# Recognition of a bacterial RidA family protein by a nanobody

The target, a bacterial RidA family protein: MKVLPYSPYILKGNILFISGQLGINENNEIVSDDATEQFKQALKNLNNILLSTGFSKEDIVKTTIFITDESYFSQINEEFSKFFDNHKPTRTTIIVKALPKSAKVEIEAIAIK

The starting binder, a nanobody (VHH): EVQLVESGGGLVQAGGSLRLSCAASGSRSIVYARRWYRQAPGKQRELVASIFLDGRIEYVDSVKGRFTISRDNAENTLYLQMNSLKPEDTAVYYCWDIYSGNVFKEYWGQGTQVTVSS

Predicted structure:
């Protein structure tokens, strides 16, 4: 296993910084060619970091979403809404040329208790 | 692969005590959080107590002062000391760990039954 030069999260006081999450499985493989399925997995990976630190979805105040094609926007919004339910964190969505591992979507977040 | 096995459940009268244990086995060593959950018949599974990598401990309000979560890292064992038990504590109790690899992954035990009689 290669040691990475960054942390999956940093908890500083009551502020949790969460590194960008891709739709990867435990074998470091992109789970699907479909952007929506990648995003669902990225959200699951994000949620597991929240669980590992004692934070919840409702503690997320800022999200940044990276997508490689604007055509994903509608489905990304649908899954984002399902994940957060009645909570509406702030959000930036950016269309980028490419993402690591040829991913179609990535999400990072900041949570505060 | 990580495996979690709970023990220590049983039948006890109200006011009594039980100590639950959860033995963890597998090749992974770093546990970011360990928890006890419980599920009463017809109810959703609820969090009971958490112990985090940094040593923070959290309890649900209904068990504060009665239950104590602890761990033995040398034996990879999580404990829940349950004192002053009430019939409302009747449930299947589950051990839960979360490990980090390429992703963070949660693991569940099979559960152990705790029954508190009036």
């Amino acid at each position: 296993m290669k040691v990475l030069p960054y942390s999956p999260y940093i908890l500083k006081g009551n502020i949790l910084f969460i590194s960008g999450q891709l739709g990867i499985n435990e074998n470091n493989e992109i789970v699907s060619d479909d952007a929506t399925e990648q995003f669902k997995q990225a959200l699951k990976n994000l949620n597991n970091i929240l669980l590992s630190t004692g934070f919840s979805k409702e503690d997320i105040v800022k999200t940044t979403i990276f997508i490689t094609d604007e055509s994903y926007f509608s489905q990304i919004n649908e899954e984002f809404s399902k994940f957060f339910d009645n909570h509406k964190p702030t959000r930036t969505t950016i269309i980028v040329k490419a993402l690591p591992k040829s991913a179609k979507v990535e999400i990072e977040a900041i949570a505060i208790k | 692969e990580v495996q979690l096995v709970e023990s220590g459940g049983g039948l006890v009268q109200a006011g009594g005590s039980l100590r639950l244990s959860c033995a963890a086995s597998g090749s992974r060593s770093i546990v970011y959080a360990r928890r006890w959950y419980r599920q009463a018949p017809g109810k959703q599974r609820e969090l009971v107590a958490s112990i985090f990598l940094d040593g923070r401990i959290e309890y649900v309000d209904s068990v504060k002062g009665r239950f104590t979560i602890s761990r033995d890292n040398a034996e990879n064992t999580l404990y829940l000391q349950m004192n002053s038990l009430k019939p409302e504590d009747t449930a299947v109790y589950y051990c839960w760990d979360i490990y980090s690899g390429n992703v963070f992954k949660e693991y569940w035990g099979q559960g152990t039954q705790v029954t508190v009689s009036s």

The site centers on a target helix bearing N48, I49, L51, S52 and T53, flanked by P8 and Y9 and by a loop around E26. The binder's CDR1 and CDR2 meet the end of the helix, while CDR3 spans the helix and both flanks. Numbering is sequential along each chain and follows no antibody scheme.

All structures and binding effects here are computed, not measured. Each variant is made from, and compared with, the best design so far, called the baseline.

## R35Y and K105R

Binder R35 hydrogen-bonds to the backbone of target L51, and binder K105 forms a salt bridge with target E26. All told, the R35Y/K105R variant is predicted to bind far more weakly. No reliable pose emerges. Tyrosine may be unable to reproduce the backbone bond, but the mutations are not separated.

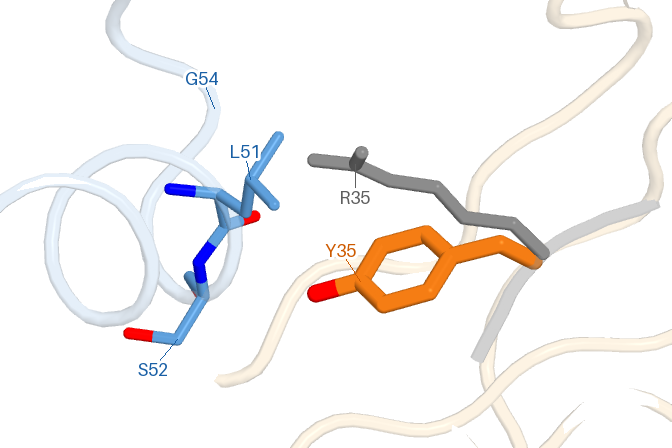
R35Y laid onto the baseline pose near target L51, S52 and G54, with the old side chain gray, the new one orange and target residues blue. The close-ups each come from a single predicted structure, whose polar contacts are dashed; the text follows the consensus of the predictions, so the two can differ.

## F52Q

Binder F52 lies against target S52, T53 and G54. Carrying F52Q, the nanobody is probably a much weaker binder than the baseline, by prediction. Its placement becomes uncertain, suggesting that a flexible amide cannot replace a broad ring over the helix end.

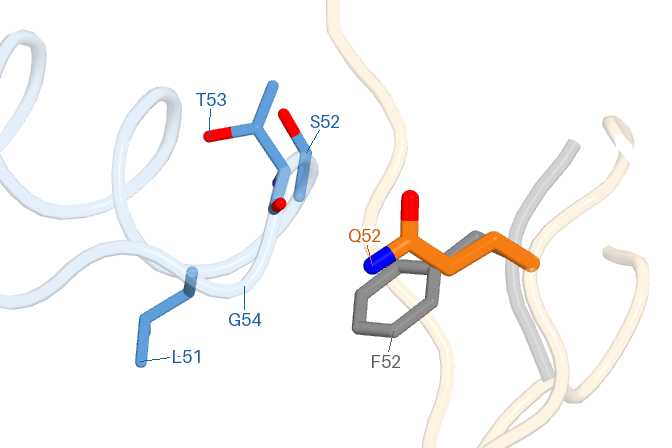
F52Q laid onto the baseline pose beside target L51 through G54.

## R35L and I98T

Binder R35 bonds to the target's L51 backbone, and binder I98 rests on target N48 and S52. What is modeled here is R35L with I98T, and it appears to impair binding severely. The complex has no dependable geometry. Losing either a hydrogen-bond donor or nonpolar bulk could be responsible.

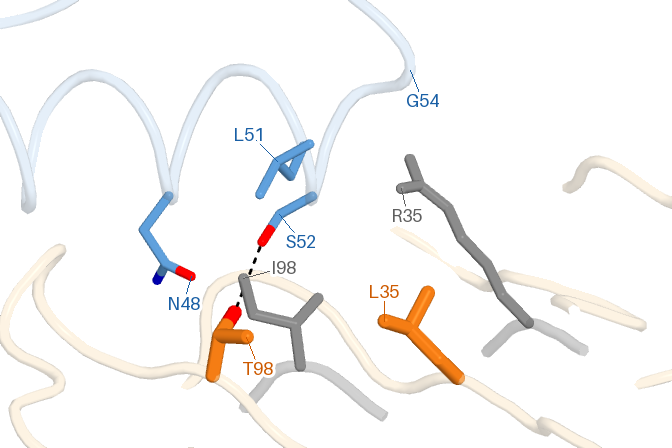
R35L and I98T with target N48, L51, S52 and G54.

## R56Y

Binder R56 hydrogen-bonds to the backbone of target T53. Here is what R56Y does: it sharply lowers predicted affinity. The tyrosine makes no lasting target contact, probably because it lacks arginine's flexible reach.

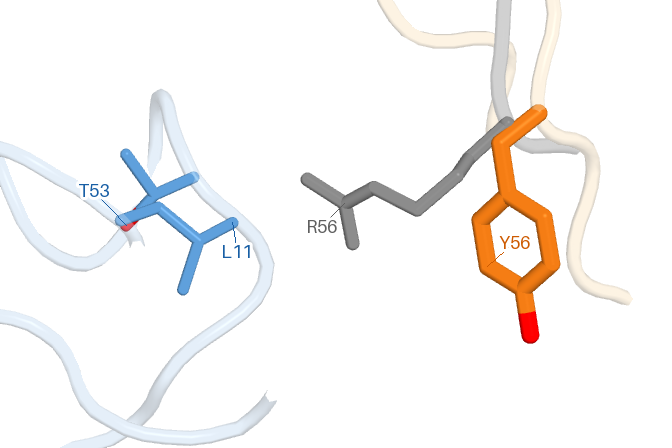
R56Y with target L11 and T53.

## N102S

Binder N102 contacts target E26 and N28 and hydrogen-bonds to the E26 backbone. The N102S variant's predicted grip is about as tight as before. Serine keeps these interactions, so one small polar residue apparently substitutes for another. The starting design remains the baseline.

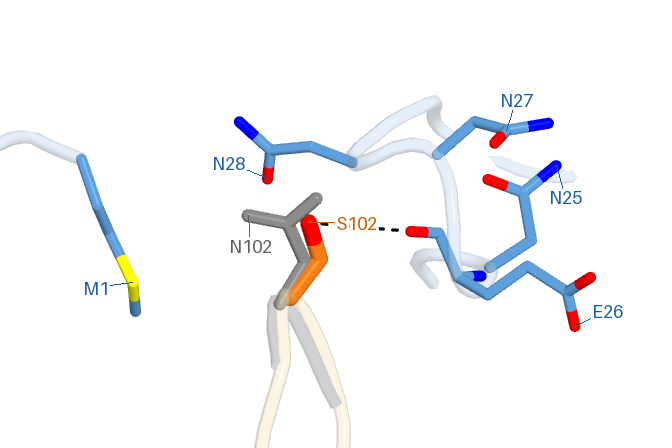
N102S with target M1 and N25 through N28.

## I98D and K105T

Binder I98 covers target N48 and S52, while binder K105 pairs with target E26. Modeling suggests that I98D with K105T greatly loosens binding. No trustworthy pose results. Burying a carboxylate against the helix is a plausible cost, though neither mutation is tested alone.

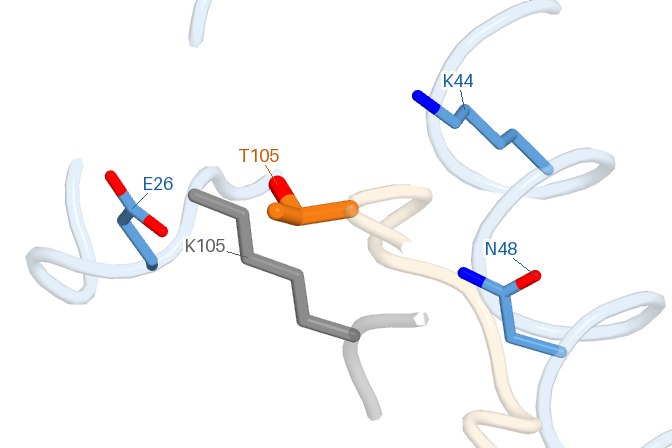
K105T laid onto the baseline pose near target E26, K44 and N48.

## S100K

Binder S100 has no consistent contact with the target. All told, the S100K variant is predicted to bind more strongly. Lysine lies against target P8, its longer chain probably supplying packing beyond serine's reach. S100K joins the baseline.

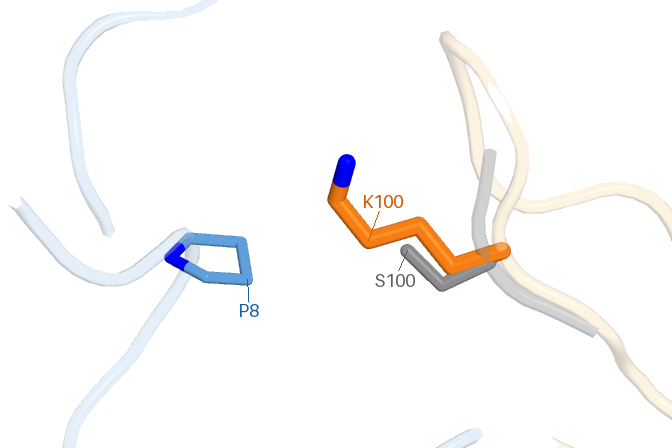
S100K with target P8.

## A33P

Binder A33 sits against target S52. Carrying A33P, the nanobody is expected to bind much more weakly than the baseline. It cannot be placed with confidence; proline may distort the CDR1 backbone or crowd a close fit.

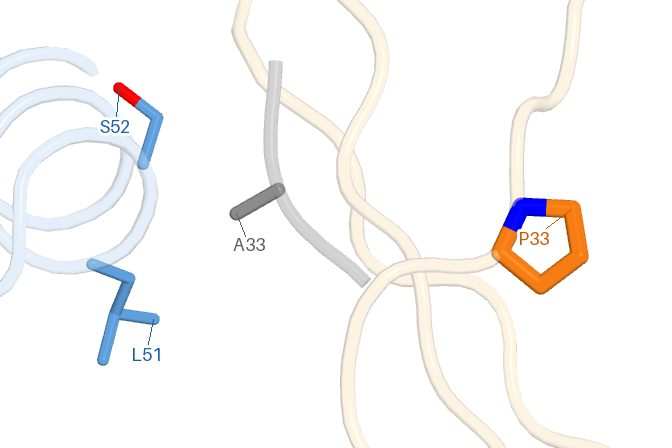
A33P laid onto the baseline pose beside target L51 and S52.

## I98D and N102L

Binder I98 meets target N48 and S52, and binder N102 bonds to the target's E26 backbone. The modeled change is I98D with N102L, and it appears to impair binding greatly. The pose is unresolved. Both variants containing I98D fare badly, which casts suspicion on aspartate without isolating it.

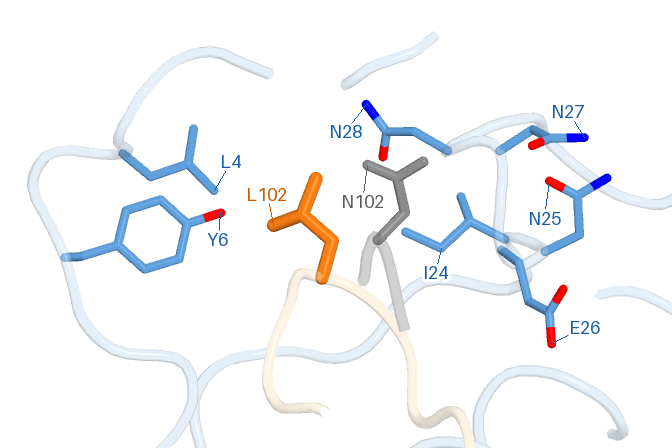
N102L with target L4, Y6 and I24 through N28.

## L53I and N102Y

Binder L53 makes no stable contact, while binder N102 engages target E26 and N28. Here is what L53I and N102Y do together: they raise predicted affinity. Isoleucine grazes target Y9. Tyrosine gives up the backbone bond but spreads across target M1, E26, N27 and N28. That wider packing may explain the gain, although the credit belongs to the pair. Both enter the baseline.

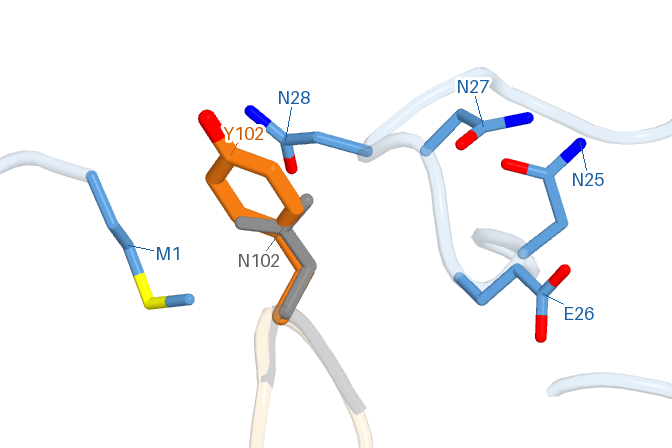
N102Y with target M1 and N25 through N28.

## I53K and E106Q

Binder I53 grazes target Y9, and binder E106 brushes target N48 and L51. The I53K/E106Q variant's computed grip is essentially no tighter or looser than before. Lysine loses touch with the target, while glutamine hydrogen-bonds to N48. The effects may be small or may cancel, and neither mutation is kept.

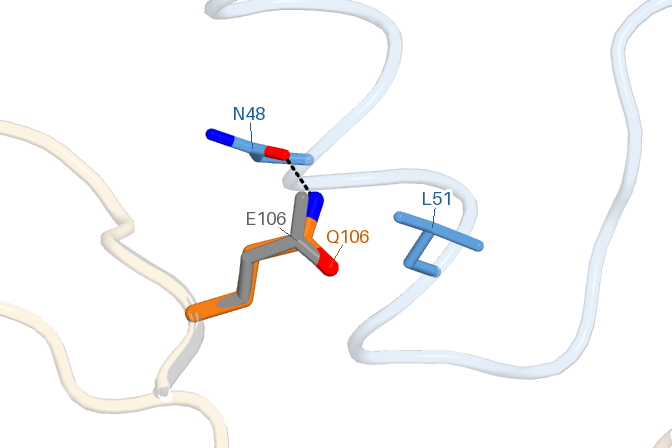
E106Q with target N48 and L51.

## F52T and E106N

Binder F52 covers target S52 through G54, while binder E106 skims target N48 and L51. The modeled complex suggests that F52T with E106N loosens binding substantially. Threonine scarcely reaches target S52 and T53, and asparagine keeps glutamate's marginal contacts. Given F52Q, the lost ring is the likelier cause.

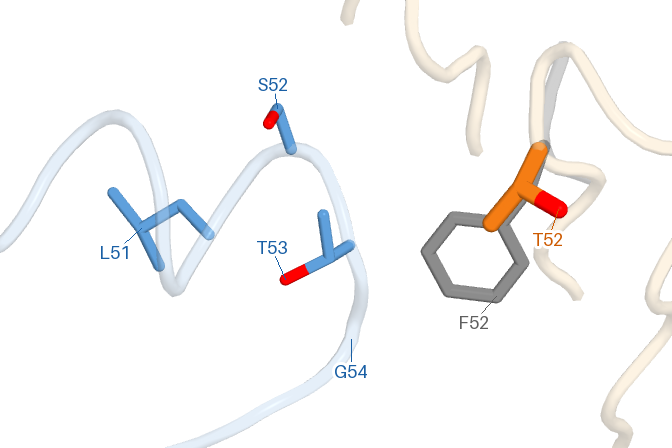
F52T with target L51 through G54.

## Y102R and F104L

Binder Y102 covers target M1 and E26 through N28. Binder F104 nestles among target P8, Y9, N48, I49 and S52. All told, the Y102R/F104L variant is predicted to bind far more weakly.

Arginine contacts target L4 and hydrogen-bonds to N28. Leucine retains a backbone bond to target N48 but loses Y9 and S52. Elsewhere, binder K100 leaves target P8, and binder R35 gains packing against target L51. Removing either ring could explain the decline.

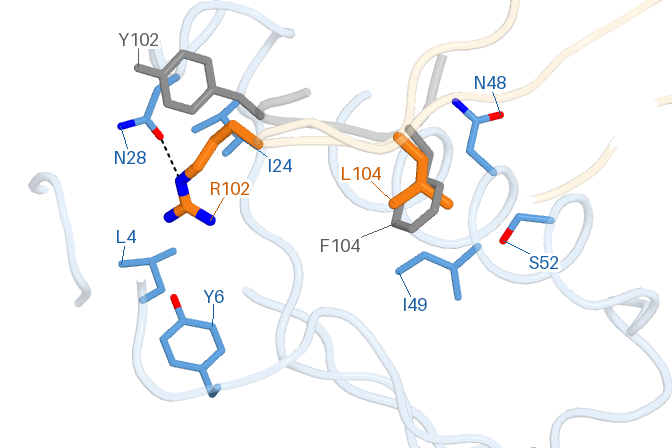
Y102R and F104L with target L4, Y6, I24, N28, N48, I49 and S52.

## S29L and Y99R

Neither binder S29 nor Y99 touches the target consistently. Carrying S29L and Y99R, the nanobody is expected to be a stronger binder than the baseline. Leucine only brushes target M1 and arginine finds no steady partner, so the contacts do not explain the gain. Both mutations are carried forward.

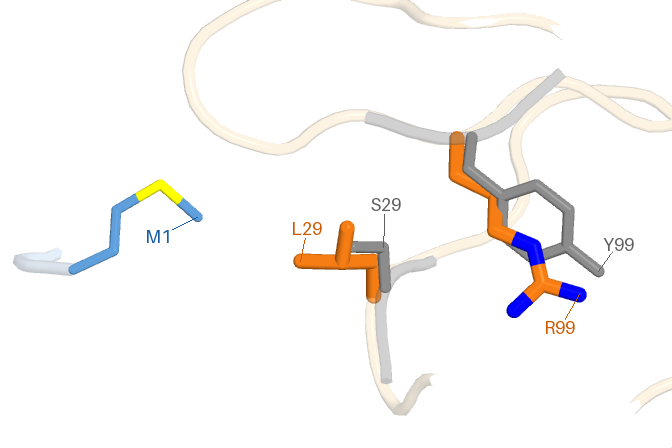
S29L and Y99R with target M1.

## Y32L and Y102K

Binder Y32 leans on target Y9, and binder Y102 on target M1 and E26 through N28. What is modeled in this case is Y32L with Y102K, and it appears to impair binding heavily. Leucine contacts target S52 instead, while lysine keeps only E26 and N28. Reduced loop coverage may be the cost, though Y32L could contribute.

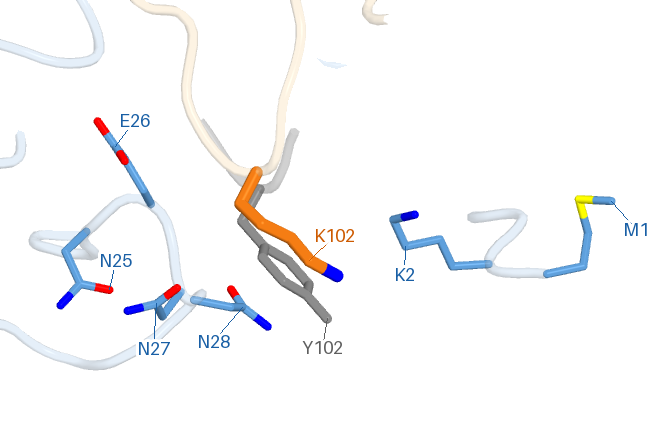
Y102K with target M1, K2 and N25 through N28.

## R35K and K105V

Binder R35 bonds to the target's L51 backbone, and binder K105 forms the salt bridge with target E26. Here is what R35K and K105V do: they leave predicted affinity about unchanged. The new lysine preserves the backbone bond, while valine merely skims target E26 and N48. The salt bridge therefore seems dispensable in this pairing. The baseline stands.

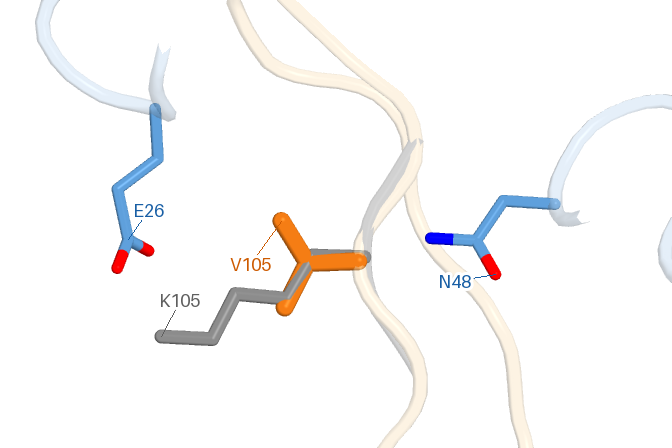
K105V with target E26 and N48.

## Y32P and E106I

Binder Y32 rests on target Y9, and binder E106 lightly touches target N48 and L51. The Y32P/E106I variant's predicted grip is much the same as before. Proline meets target S52, and isoleucine meets target N48. Binder R35 gains packing against target L51, while binder F104 loses target S52. Gains may offset losses, and neither mutation is kept. This tolerance at binder position 32 points toward Y102K as the earlier liability.

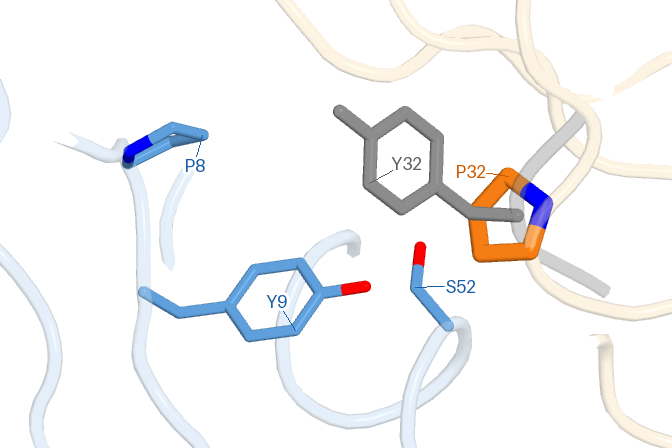
Y32P with target P8, Y9 and S52.

## The resulting design

The best design carries S29L, L53I, Y99R, S100K and N102Y. It is predicted to bind far better than the starting nanobody, with a confidently modeled interface.

Its sequence: EVQLVESGGGLVQAGGSLRLSCAASGSRLIVYARRWYRQAPGKQRELVASIFIDGRIEYVDSVKGRFTISRDNAENTLYLQMNSLKPEDTAVYYCWDIRKGYVFKEYWGQGTQVTVSS

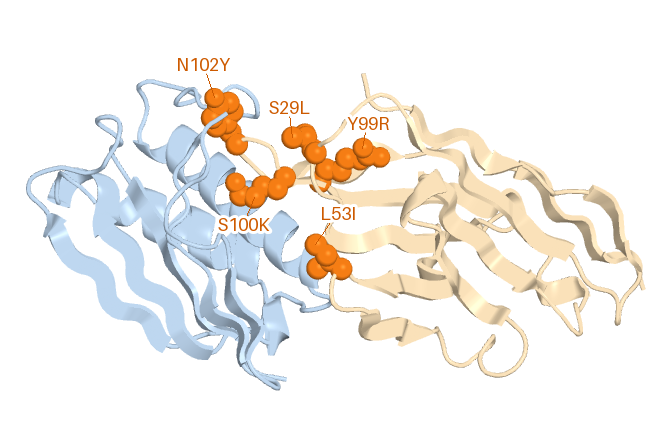
The final complex, with the target pale blue, the binder pale orange and side chains that differ from the start as orange spheres.

## What this target wants

At the target helix, the predictions favor close packing and hydrogen bonds to the backbone. The binder supplies these with an aromatic ring at 52, alanine at 33, and long, flexible donors at 35 and 56: arginine at both, with lysine apparently acceptable at 35. Paired mutations also support keeping nonpolar I98 and aromatic F104.

At the flanks, the predictions favor reach and breadth: binder K100 against target P8, and binder Y102 across target M1 and the E26 loop. Binder positions 32, 53, 105 and 106 seem more permissive, while the contacts of binder E58, W96 and V103 remain untested.

The predictions argue against proline at binder position 33, smaller polar residues at 52 and tyrosine at 56. Less certainly, because the evidence comes from pairs, they disfavor tyrosine or leucine at 35, aspartate or threonine at 98, a positive charge at 102 and leucine at 104.